# Side-chain swaps in an antibody Fv designed against ferrous iron transport protein A

The target was ferrous iron transport protein A from unclassified Gammaproteobacteria.

Target sequence: MDQALNLNHPETGFHGLISHIGGGKALQKKLMSLGLRKGQEILVLHQRHGGVVVSSNGSRVALGSSIAANVFLRPTPAQDTDTLT

Starting Fv, with heavy (H:) and light (L:) chains each numbered sequentially: VH: EVQLQESGPSLVKPSQTLSLTCSVTGDSISINRWSWIRKFPGNKLEYMGYISHSGRTYYHPSLKSRISITRDTSKNQHYLQLSSVTTEDTATYYCANNFNHYWGEGTLVTVSA VL: DIVLTQSPATLSVTPGDSVSLSCRASQSVEDYLHWYQQKSHESPRLLIKYASQSMSGIPSRFSGSGSGTDFTLSINSVETEDFGMYFCQQIQSNPYTFGGGTKLEIK

Co-folded model of the target and the binder:
């Protein structure tokens, strides 16, 4: 897969699976403490100027755009794929 | 906690339209994908279709001419309509949320003259 | 449509036995395969998502393995509450499809 989808890309209501967390180990540990780890399902609640709010396991997590750019999503087949093009 | 509850008539005559409601509590339907699945006698499951967070629908090809899935976000409900039913549409109908993590209790619909 | 073939259709066991349930796909579904349990008069319950990821609250005796076309649900030391139907589901491509199920019953 040549182009990675991250949390800044999808619109409100997008449901996805975290494929990996980029950045350094400190960022990865911080995001894991918030429930954002490889294999975790997330739901995009709001895209905002400068960031995104997601739901993970029913908990709301707000991320700035630079951090959200490090949360990569695995495509889920047959969902709203036309919203990604 | 998310809860889903199906409601509607349990008996429908052939050629009529089957209409079911899924009422959702504990989450908003406007930001999730919602599905209908049915289980036939003999434990055969069929994924009927879904309505997405954007209101777009997907329908199983075998049902496409007869099925409609709609929603009312102000009531936090989504709906199944299946027209021109036959006895082969007798099944337990379930609604379910994203990735089928939460299922309703199911409602048996019998199609009989 | 992707056909999922589950075997055996019925598996009769004594509590304490360990068992494996098979699901074979007609073409690759990668790891886009879920396992469900359905007990009598209950709704299906998602046990394993994406071939091997256990849902929260699922006993550790349940595990999933496989990818591509060949998948296994394993239950180590079956308990009396485990009897019921088990279904696999693929979500790789529309239409999503289910296997025909395996009935796990007491010997």
């Amino acid at each position: 897969m040549d182009q990675a989808l991250n949390l800044n890309h999808p619109e409100t209501g997008f449901h996805g699976l975290i494929s990996h967390i980029g950045g350094g180990k400190a960022l990865q540990k911080k995001l894991m403490s918030l429930g954002l780890r490889k294999g975790q399902e997330i739901l995009v609640l709001h895209q905002r100027h400068g960031g995104v709010v997601v739901s993970s396991n029913g908990s709301r997590v707000a991320l700035g755009s630079s951090i959200a750019a490090n949360v990569f999503l695995r495509p889920t087949p047959a969902q709203d794929t036309d919203t990604l093009t | 906690e998310v809860q889903l509850q199906e409601s509607g008539p349990s008996l429908v005559k052939p050629s009529q339209t089957l209409s079911l409601t899924c009422s959702v509590t504990g989450d908003s339907i406007s930001i999730n994908r919602w599905s209908w699945i049915r289980k036939f006698p003999g434990n055969k499951l069929e994924y009927m279709g879904y309505i997405s967070h954007s209101g777009r629908t997907y329908y199983h090809p075998s049902l496409k001419s007869r099925i409609s899935i709609t929603r009312d976000t102000s009531k936090n409900q989504h709906y199944l309509q299946l027209s021109s039913v036959t006895t082969e549409d007798t099944a337990t109908y379930y609604c379910a949320n994203n990735f089928n993590h939460y299922w309703g209790e199911g409602t048996l619909v019998t199609v009989s003259a | 449509d992707i056909v999922l073939t589950q075997s055996p259709a019925t598996l009769s066991v004594t509590p304490g036995d360990s068992v494996s349930l098979s699901c074979r796909a007609s073409q690759s579904v990668e790891d886009y395969l879920h396992w469900y349990q359905q007990k009598s008069h209950e709704s299906p319950r998602l046990l394993i998502k994406y071939a091997s990821q256990s849902m929260s609250g699922i006993p550790s005796r349940f595990s999933g393995s496989g990818s591509g076309t060949d998948f296994t649900l394993s239950i180590n030391s079956v308990e009396t509450e485990d009897f019921g139907m088990y279904f696999c589901q693929q979500i790789q491509s529309n239409p999503y499809t289910f296997g025909g199920g395996t009935k796990l019953e007491i010997k």

No experimental data stand behind the structures or binding outcomes described here; all are predictions.

## CDR-H3 and the light-chain loops

The first swap, H:N100R, replaced a CDR-H3 asparagine that had no stable contact with the target. The variant's predicted affinity increased over that of the starting design. The arginine found no lasting partner either, so the contacts did not explain the gain. H:N100R was kept, and this variant became the reference, the best design so far and the base for the next swap.

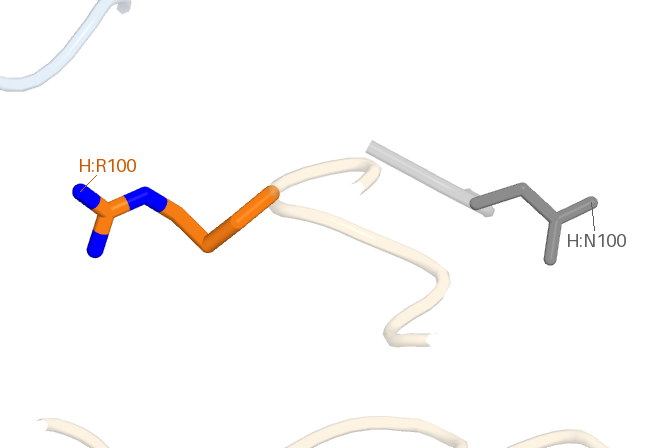
H:N100R, with the old side chain (gray) overlaid on the new pose (side chain orange); target residues, otherwise blue, are too distant to be drawn. The close-ups each come from a single predicted structure, whose polar contacts are dashed; the text goes by what most predictions agree on, which may be fewer bonds.

L:Q53S shortened a CDR-L2 glutamine that grazed target L17 and G39. The swap was predicted to leave the binder binding less tightly. Serine made no persistent contact, although H:H53 came to rest against target G13. The longer glutamine may have been useful for its reach, and it was retained.

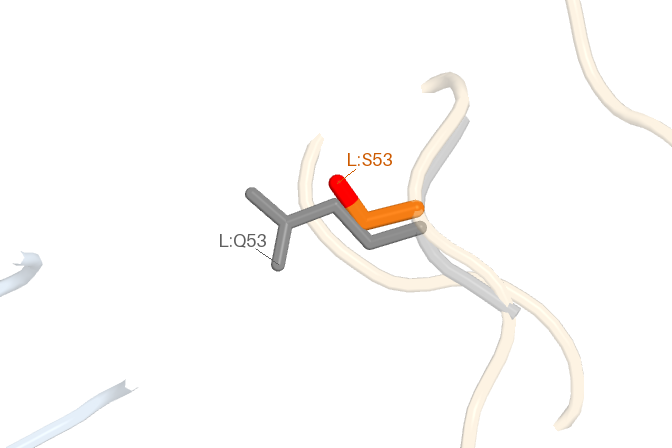
L:Q53S, with the old binder overlaid on the new pose and no target residue near enough to be drawn.

In the same loop, L:Y50S replaced a tyrosine that lay against target L17 and E41 and hydrogen-bonded to E41. It left the binder's modelled hold on the target far looser than that of the reference. The variant could not be placed reliably, so its contacts were unknown. Serine presumably could neither cover the surface under the ring nor carry its hydroxyl as far as E41. The tyrosine stayed.

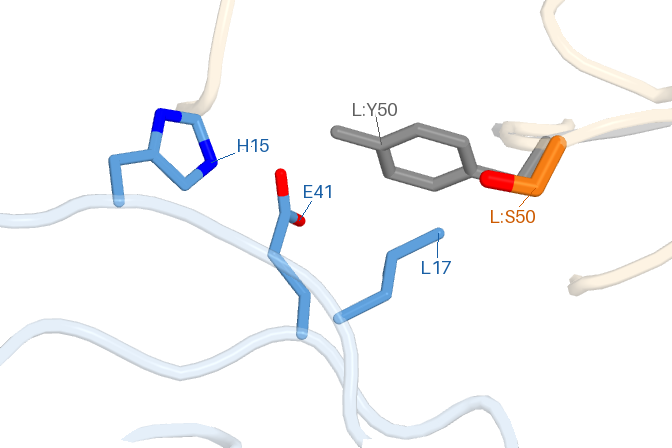
L:Y50S, with the variant overlaid on the earlier design's pose beside target H15, L17 and E41.

L:I91S put a small polar residue in place of a CDR-L3 isoleucine that only brushed target P77. Predicted affinity decreased sharply, and the swap was dropped. Again, no dependable binding pose emerged. So slight a contact hardly accounted for the loss; the isoleucine may instead have supported neighboring binder side chains or the shape of the loop.

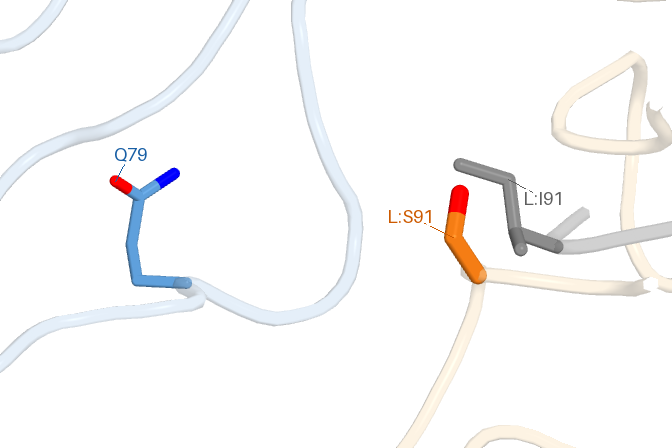
L:I91S, shown with target Q79.

## Around target P77 and L43

L:Y32F removed the hydroxyl from a CDR-L1 tyrosine that, in the reference, rested on target P77. In the model, this left the binder binding more tightly. The pose shifted, and the phenylalanine lay against target R74 as well as P77. H:N32 now met target L43, while H:H53 contacted target G13 and hydrogen-bonded to the backbone of T12. Losing the hydroxyl may have let the ring settle in a position that also suited the heavy chain. This variant became the reference.

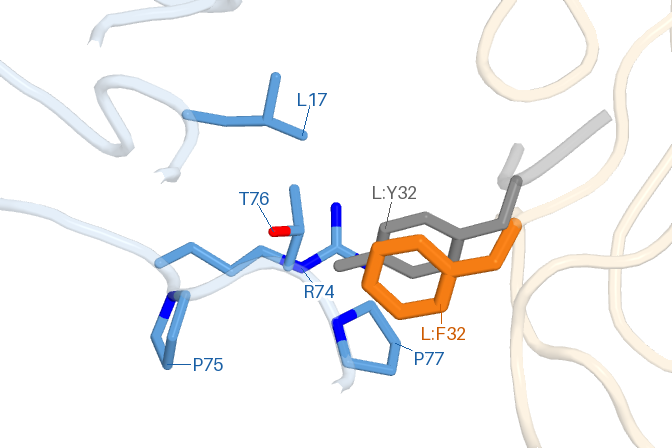
L:Y32F, shown with target L17, R74, P75, T76 and P77.

L:Q92D introduced a negative charge in CDR-L3, where the glutamine made marginal contact with target P77. The swap loosened the predicted hold and was not kept. Aspartate touched P77 just as lightly, but H:N32 lost its contact with target L43. A short carboxylate with no positive partner on the target may have been costly here, although the local contacts showed no clear cause.

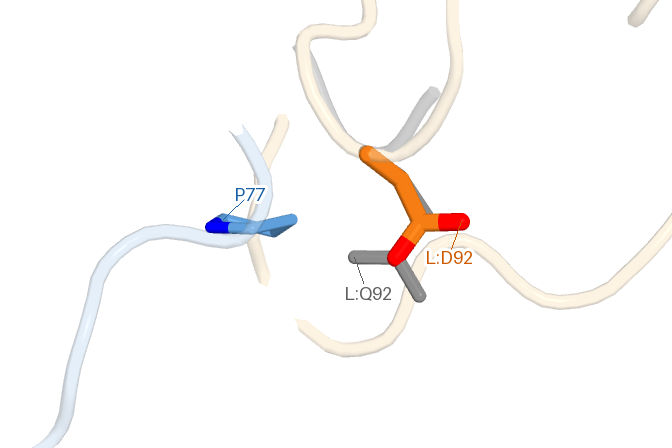
L:Q92D, shown with target P77.

H:N32S trimmed the CDR-H1 asparagine that sat against target L43. The variant's computed affinity was roughly maintained. Serine only skimmed L43, which suggested that the closer contact contributed little in this background. The reference was unchanged.

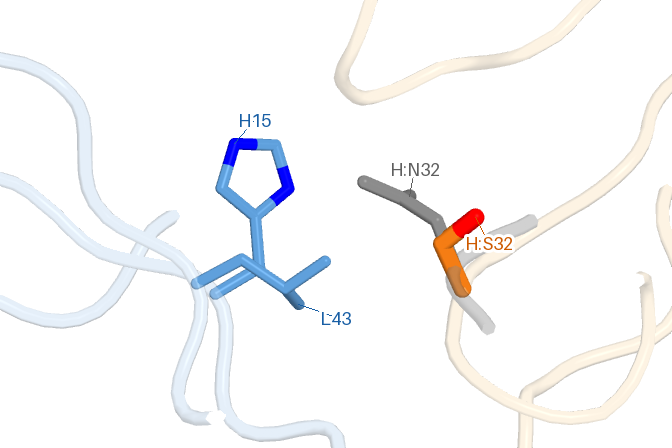
H:N32S, shown with target H15 and L43.

## CDR-L1, CDR-H1 and the light-chain framework

The next variant combined L:E30W in CDR-L1 with L:K49R in the framework. Both original residues formed salt bridges, L:E30 with target R74 and L:K49 with target E41. Together, the swaps were expected to leave the binder binding much less tightly, and neither was carried forward.

The tryptophan had no consistent target contact, whereas the arginine kept the bridge to E41 and added a hydrogen bond to the backbone of target G39. On the heavy chain, H:I31 and H:N32 came away from target L43, and H:H53 lost its hydrogen bond to target T12. The added bulk may have disturbed the fit across the interface, but the effect could not be assigned to either swap.

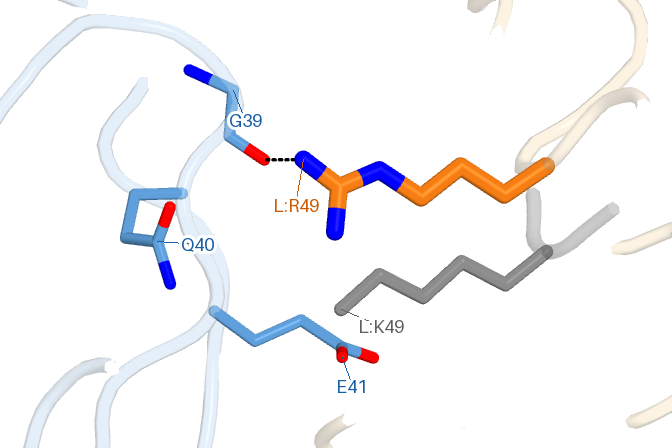
L:K49R, shown with target G39, Q40 and E41.

H:I31L was then paired with L:E30Q. The CDR-H1 isoleucine lay against target L43 and L45, and the glutamate was bridged to target R74. The pair tightened the binder's predicted hold relative to the reference.

Leucine kept the contact with L45, while glutamine had no regular partner. Elsewhere, H:R33 gained a salt bridge to target D80 and L:F32 reached target T76. H:N32 eased away from target L43, and H:F99 from target E41 and I42. Closer engagement of the target's T76 to D80 loop may have outweighed these losses, though neither swap was tested alone. Both entered the reference.

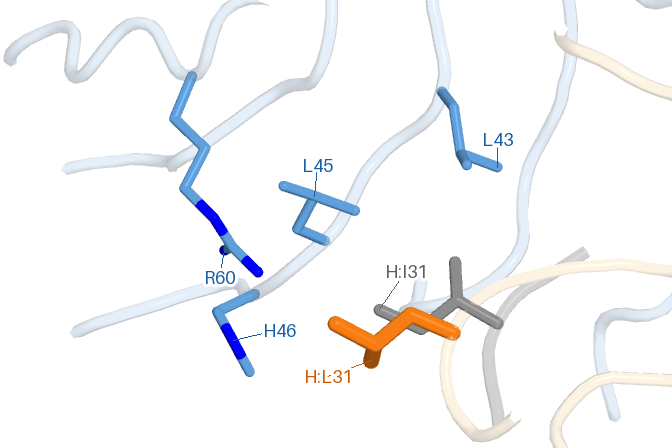
H:I31L, shown with target L43, L45, H46 and R60.

## CDR-L3 and the heavy-chain loops

L:Q92D was tried on this new reference, where the glutamine still only grazed target P77. Predicted affinity decreased, and the glutamine was retained. Aspartate made the same faint contact, but L:K49 no longer pressed against target E41, and L:Q53 lost a hydrogen bond to the backbone of target G39. A loss in both backgrounds suggested that the position disfavored aspartate, whether for its charge or its shorter reach.

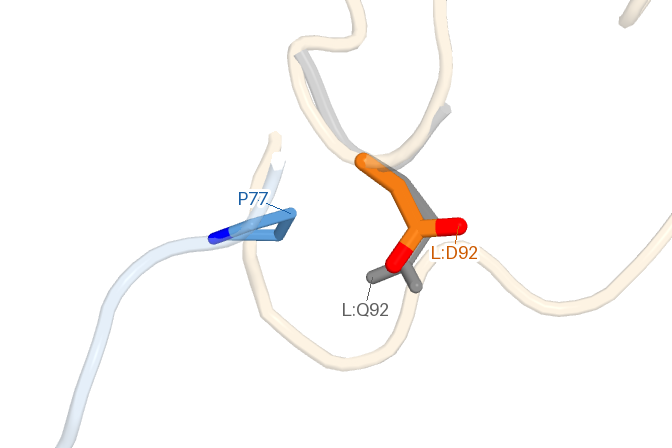
L:Q92D, shown beside target P77.

L:N94L placed a hydrophobic side chain in CDR-L3, where the asparagine lightly touched target A78. The binder was predicted to bind less tightly as a result. Leucine made fuller contact with A78, while L:K49 lost its close fit against target E41. The added nonpolar contact apparently did not repay the adjustments elsewhere, and the swap was discarded.

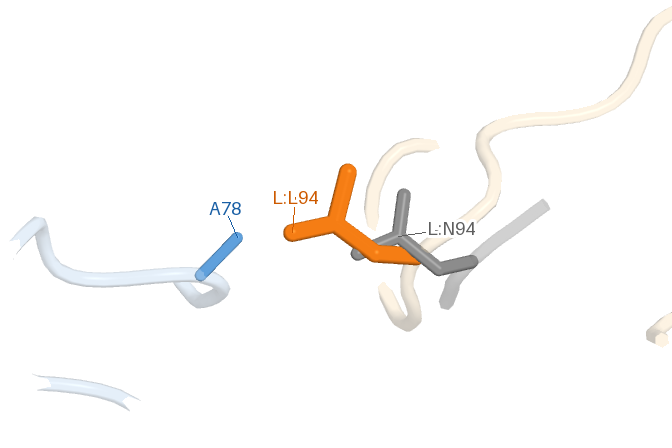
L:N94L, shown with target A78.

H:N32S was also repeated, with the asparagine now only brushing target L43. This time it left the modelled hold looser, and the reference stood. Serine brushed L43 too, but nearby contacts rearranged. H:L31 met target S55 and hydrogen-bonded to it through its own backbone, H:H53 traded its packing against target T12 and G13 for L43, and L:K49 sat less closely against target E41. These indirect changes may explain why a previously neutral swap now carried a cost.

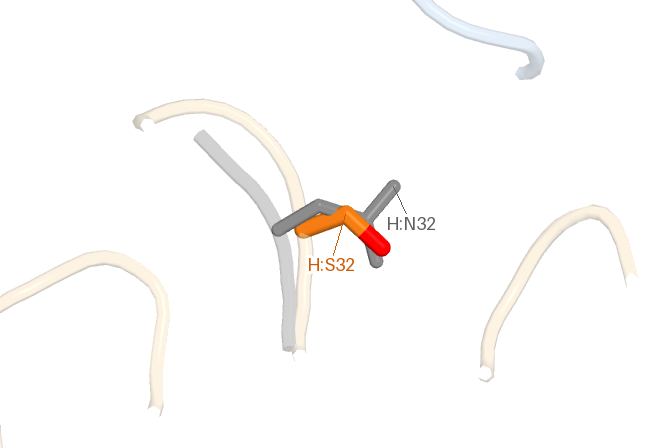
H:N32S, with the old binder overlaid on the new pose and no target residue within drawing range.

H:S52K put a long, positive side chain in CDR-H2, where the serine sat against target D80. The variant's computed affinity decreased. Lysine formed salt bridges with target D80 and D82, but the pose shifted. H:F99 gained contact with target E41, I42 and S55, whereas H:R33 lost its hydrogen bond to the backbone of target A78, and L:Y50 left target T76. Because H:R33 and H:R56 already paired with those aspartates, the extra charge probably offered little in return for the room it needed. Serine was kept.

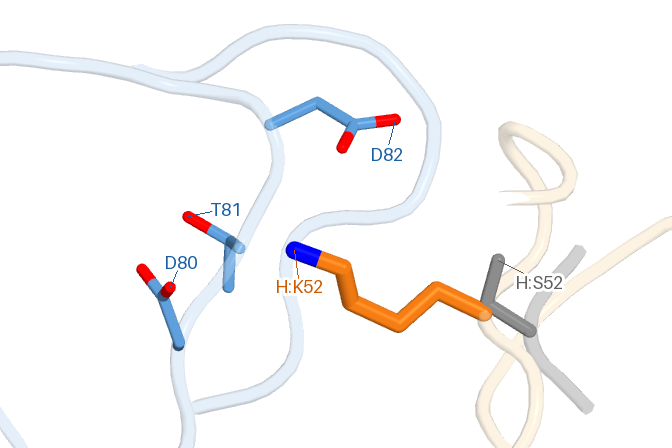
H:S52K, shown with target D80, T81 and D82.

## The aromatic side chains

H:F99Q was combined with L:F32Y, which restored the starting tyrosine. In the reference, H:F99 in CDR-H3 covered target H15 and L43, and L:F32 lay along target R74, T76 and P77. The swaps were predicted to leave the binder binding far less tightly, and both were dropped.

Glutamine stayed against H15 and hydrogen-bonded to the backbone of target S55. Tyrosine kept R74 and P77 and bonded to the backbone of target P75. The pose shifted, and despite other new contacts, including a hydrogen bond from H:R33 to the backbone of target G13, H:R33 lost target A78 and D80, and H:S52 also parted from D80. The new polar contacts seemed a poor exchange for ring packing and a grip on this loop. The earlier L:Y32F result suggested that the tyrosine contributed, but the share of H:F99Q was not isolated.

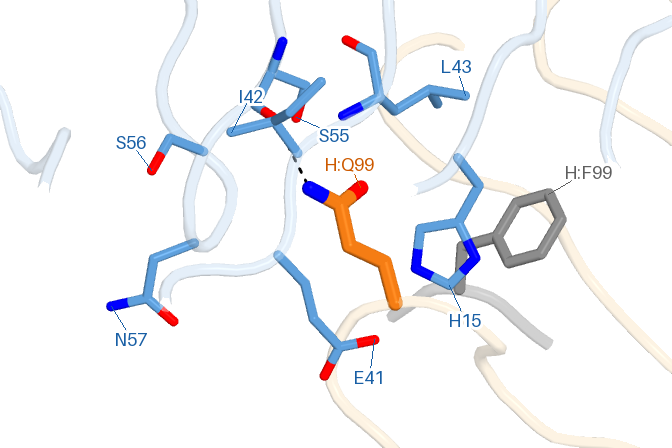
H:F99Q, shown with target residues including H15, E41, L43 and S55.

H:F99I and L:Y50L replaced aromatic rings with branched aliphatic side chains. H:F99 contacted target H15 and L43, while L:Y50 lay against target L17, E41 and T76 and hydrogen-bonded to E41. The pair left the predicted hold far looser and was not adopted. No trustworthy pose was obtained. Hydrophobic character alone appeared insufficient at one or both positions, in keeping with a need for a flat ring or for the tyrosine hydroxyl.

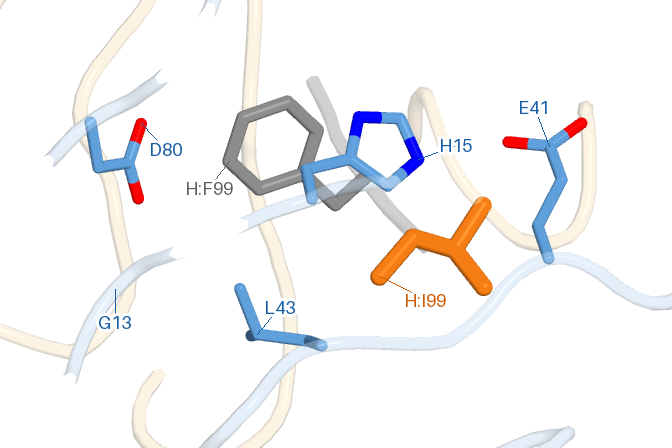
H:F99I, shown with target G13, H15, E41, L43 and D80.

## The interface as a whole

The best design carried H:I31L, H:N100R, L:E30Q and L:Y32F. Its predicted binding was far better than that of the starting Fv, and its interface was modelled with moderate confidence.

Best design: VH: EVQLQESGPSLVKPSQTLSLTCSVTGDSISLNRWSWIRKFPGNKLEYMGYISHSGRTYYHPSLKSRISITRDTSKNQHYLQLSSVTTEDTATYYCANNFRHYWGEGTLVTVSA VL: DIVLTQSPATLSVTPGDSVSLSCRASQSVQDFLHWYQQKSHESPRLLIKYASQSMSGIPSRFSGSGSGTDFTLSINSVETEDFGMYFCQQIQSNPYTFGGGTKLEIK

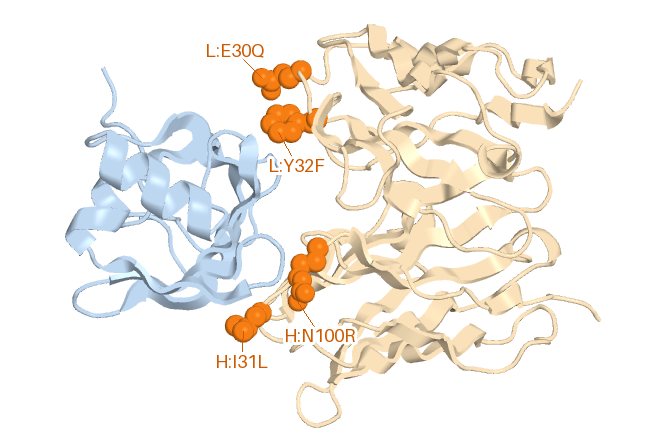
The final complex, with the target pale blue, the binder pale orange and the side chains that differ from the start as orange spheres.

The predictions favored an interface built on aromatic rings: tyrosine at L:50 against target L17, E41 and T76, phenylalanine over tyrosine at L:32 against target R74, T76 and P77, and probably phenylalanine at H:99 against target H15 and L43. Around these, binder charges complemented those of the target, with H:R33 at D80, H:R56 at D82, L:K49 at E41 and L:D31 at R74, although none was swapped on its own. H:H101 hydrogen-bonded to target E41, and H:H53 and L:Q53 to the target backbone at T12 and G39, respectively.

They also favored a small serine at H:52, isoleucine at L:91, asparagine at H:32, and arginine at H:100, which lay against target G58 in the best design. Leucine at H:31, beside target L45, was favored jointly with glutamine at L:30.

The predictions disfavored variants that removed rings, shortened L:Q53 or L:I91, put aspartate at L:92, or combined L:E30W with L:K49R. They likewise disfavored swaps such as H:S52K and L:N94L, which gained contact locally while giving up existing contacts elsewhere.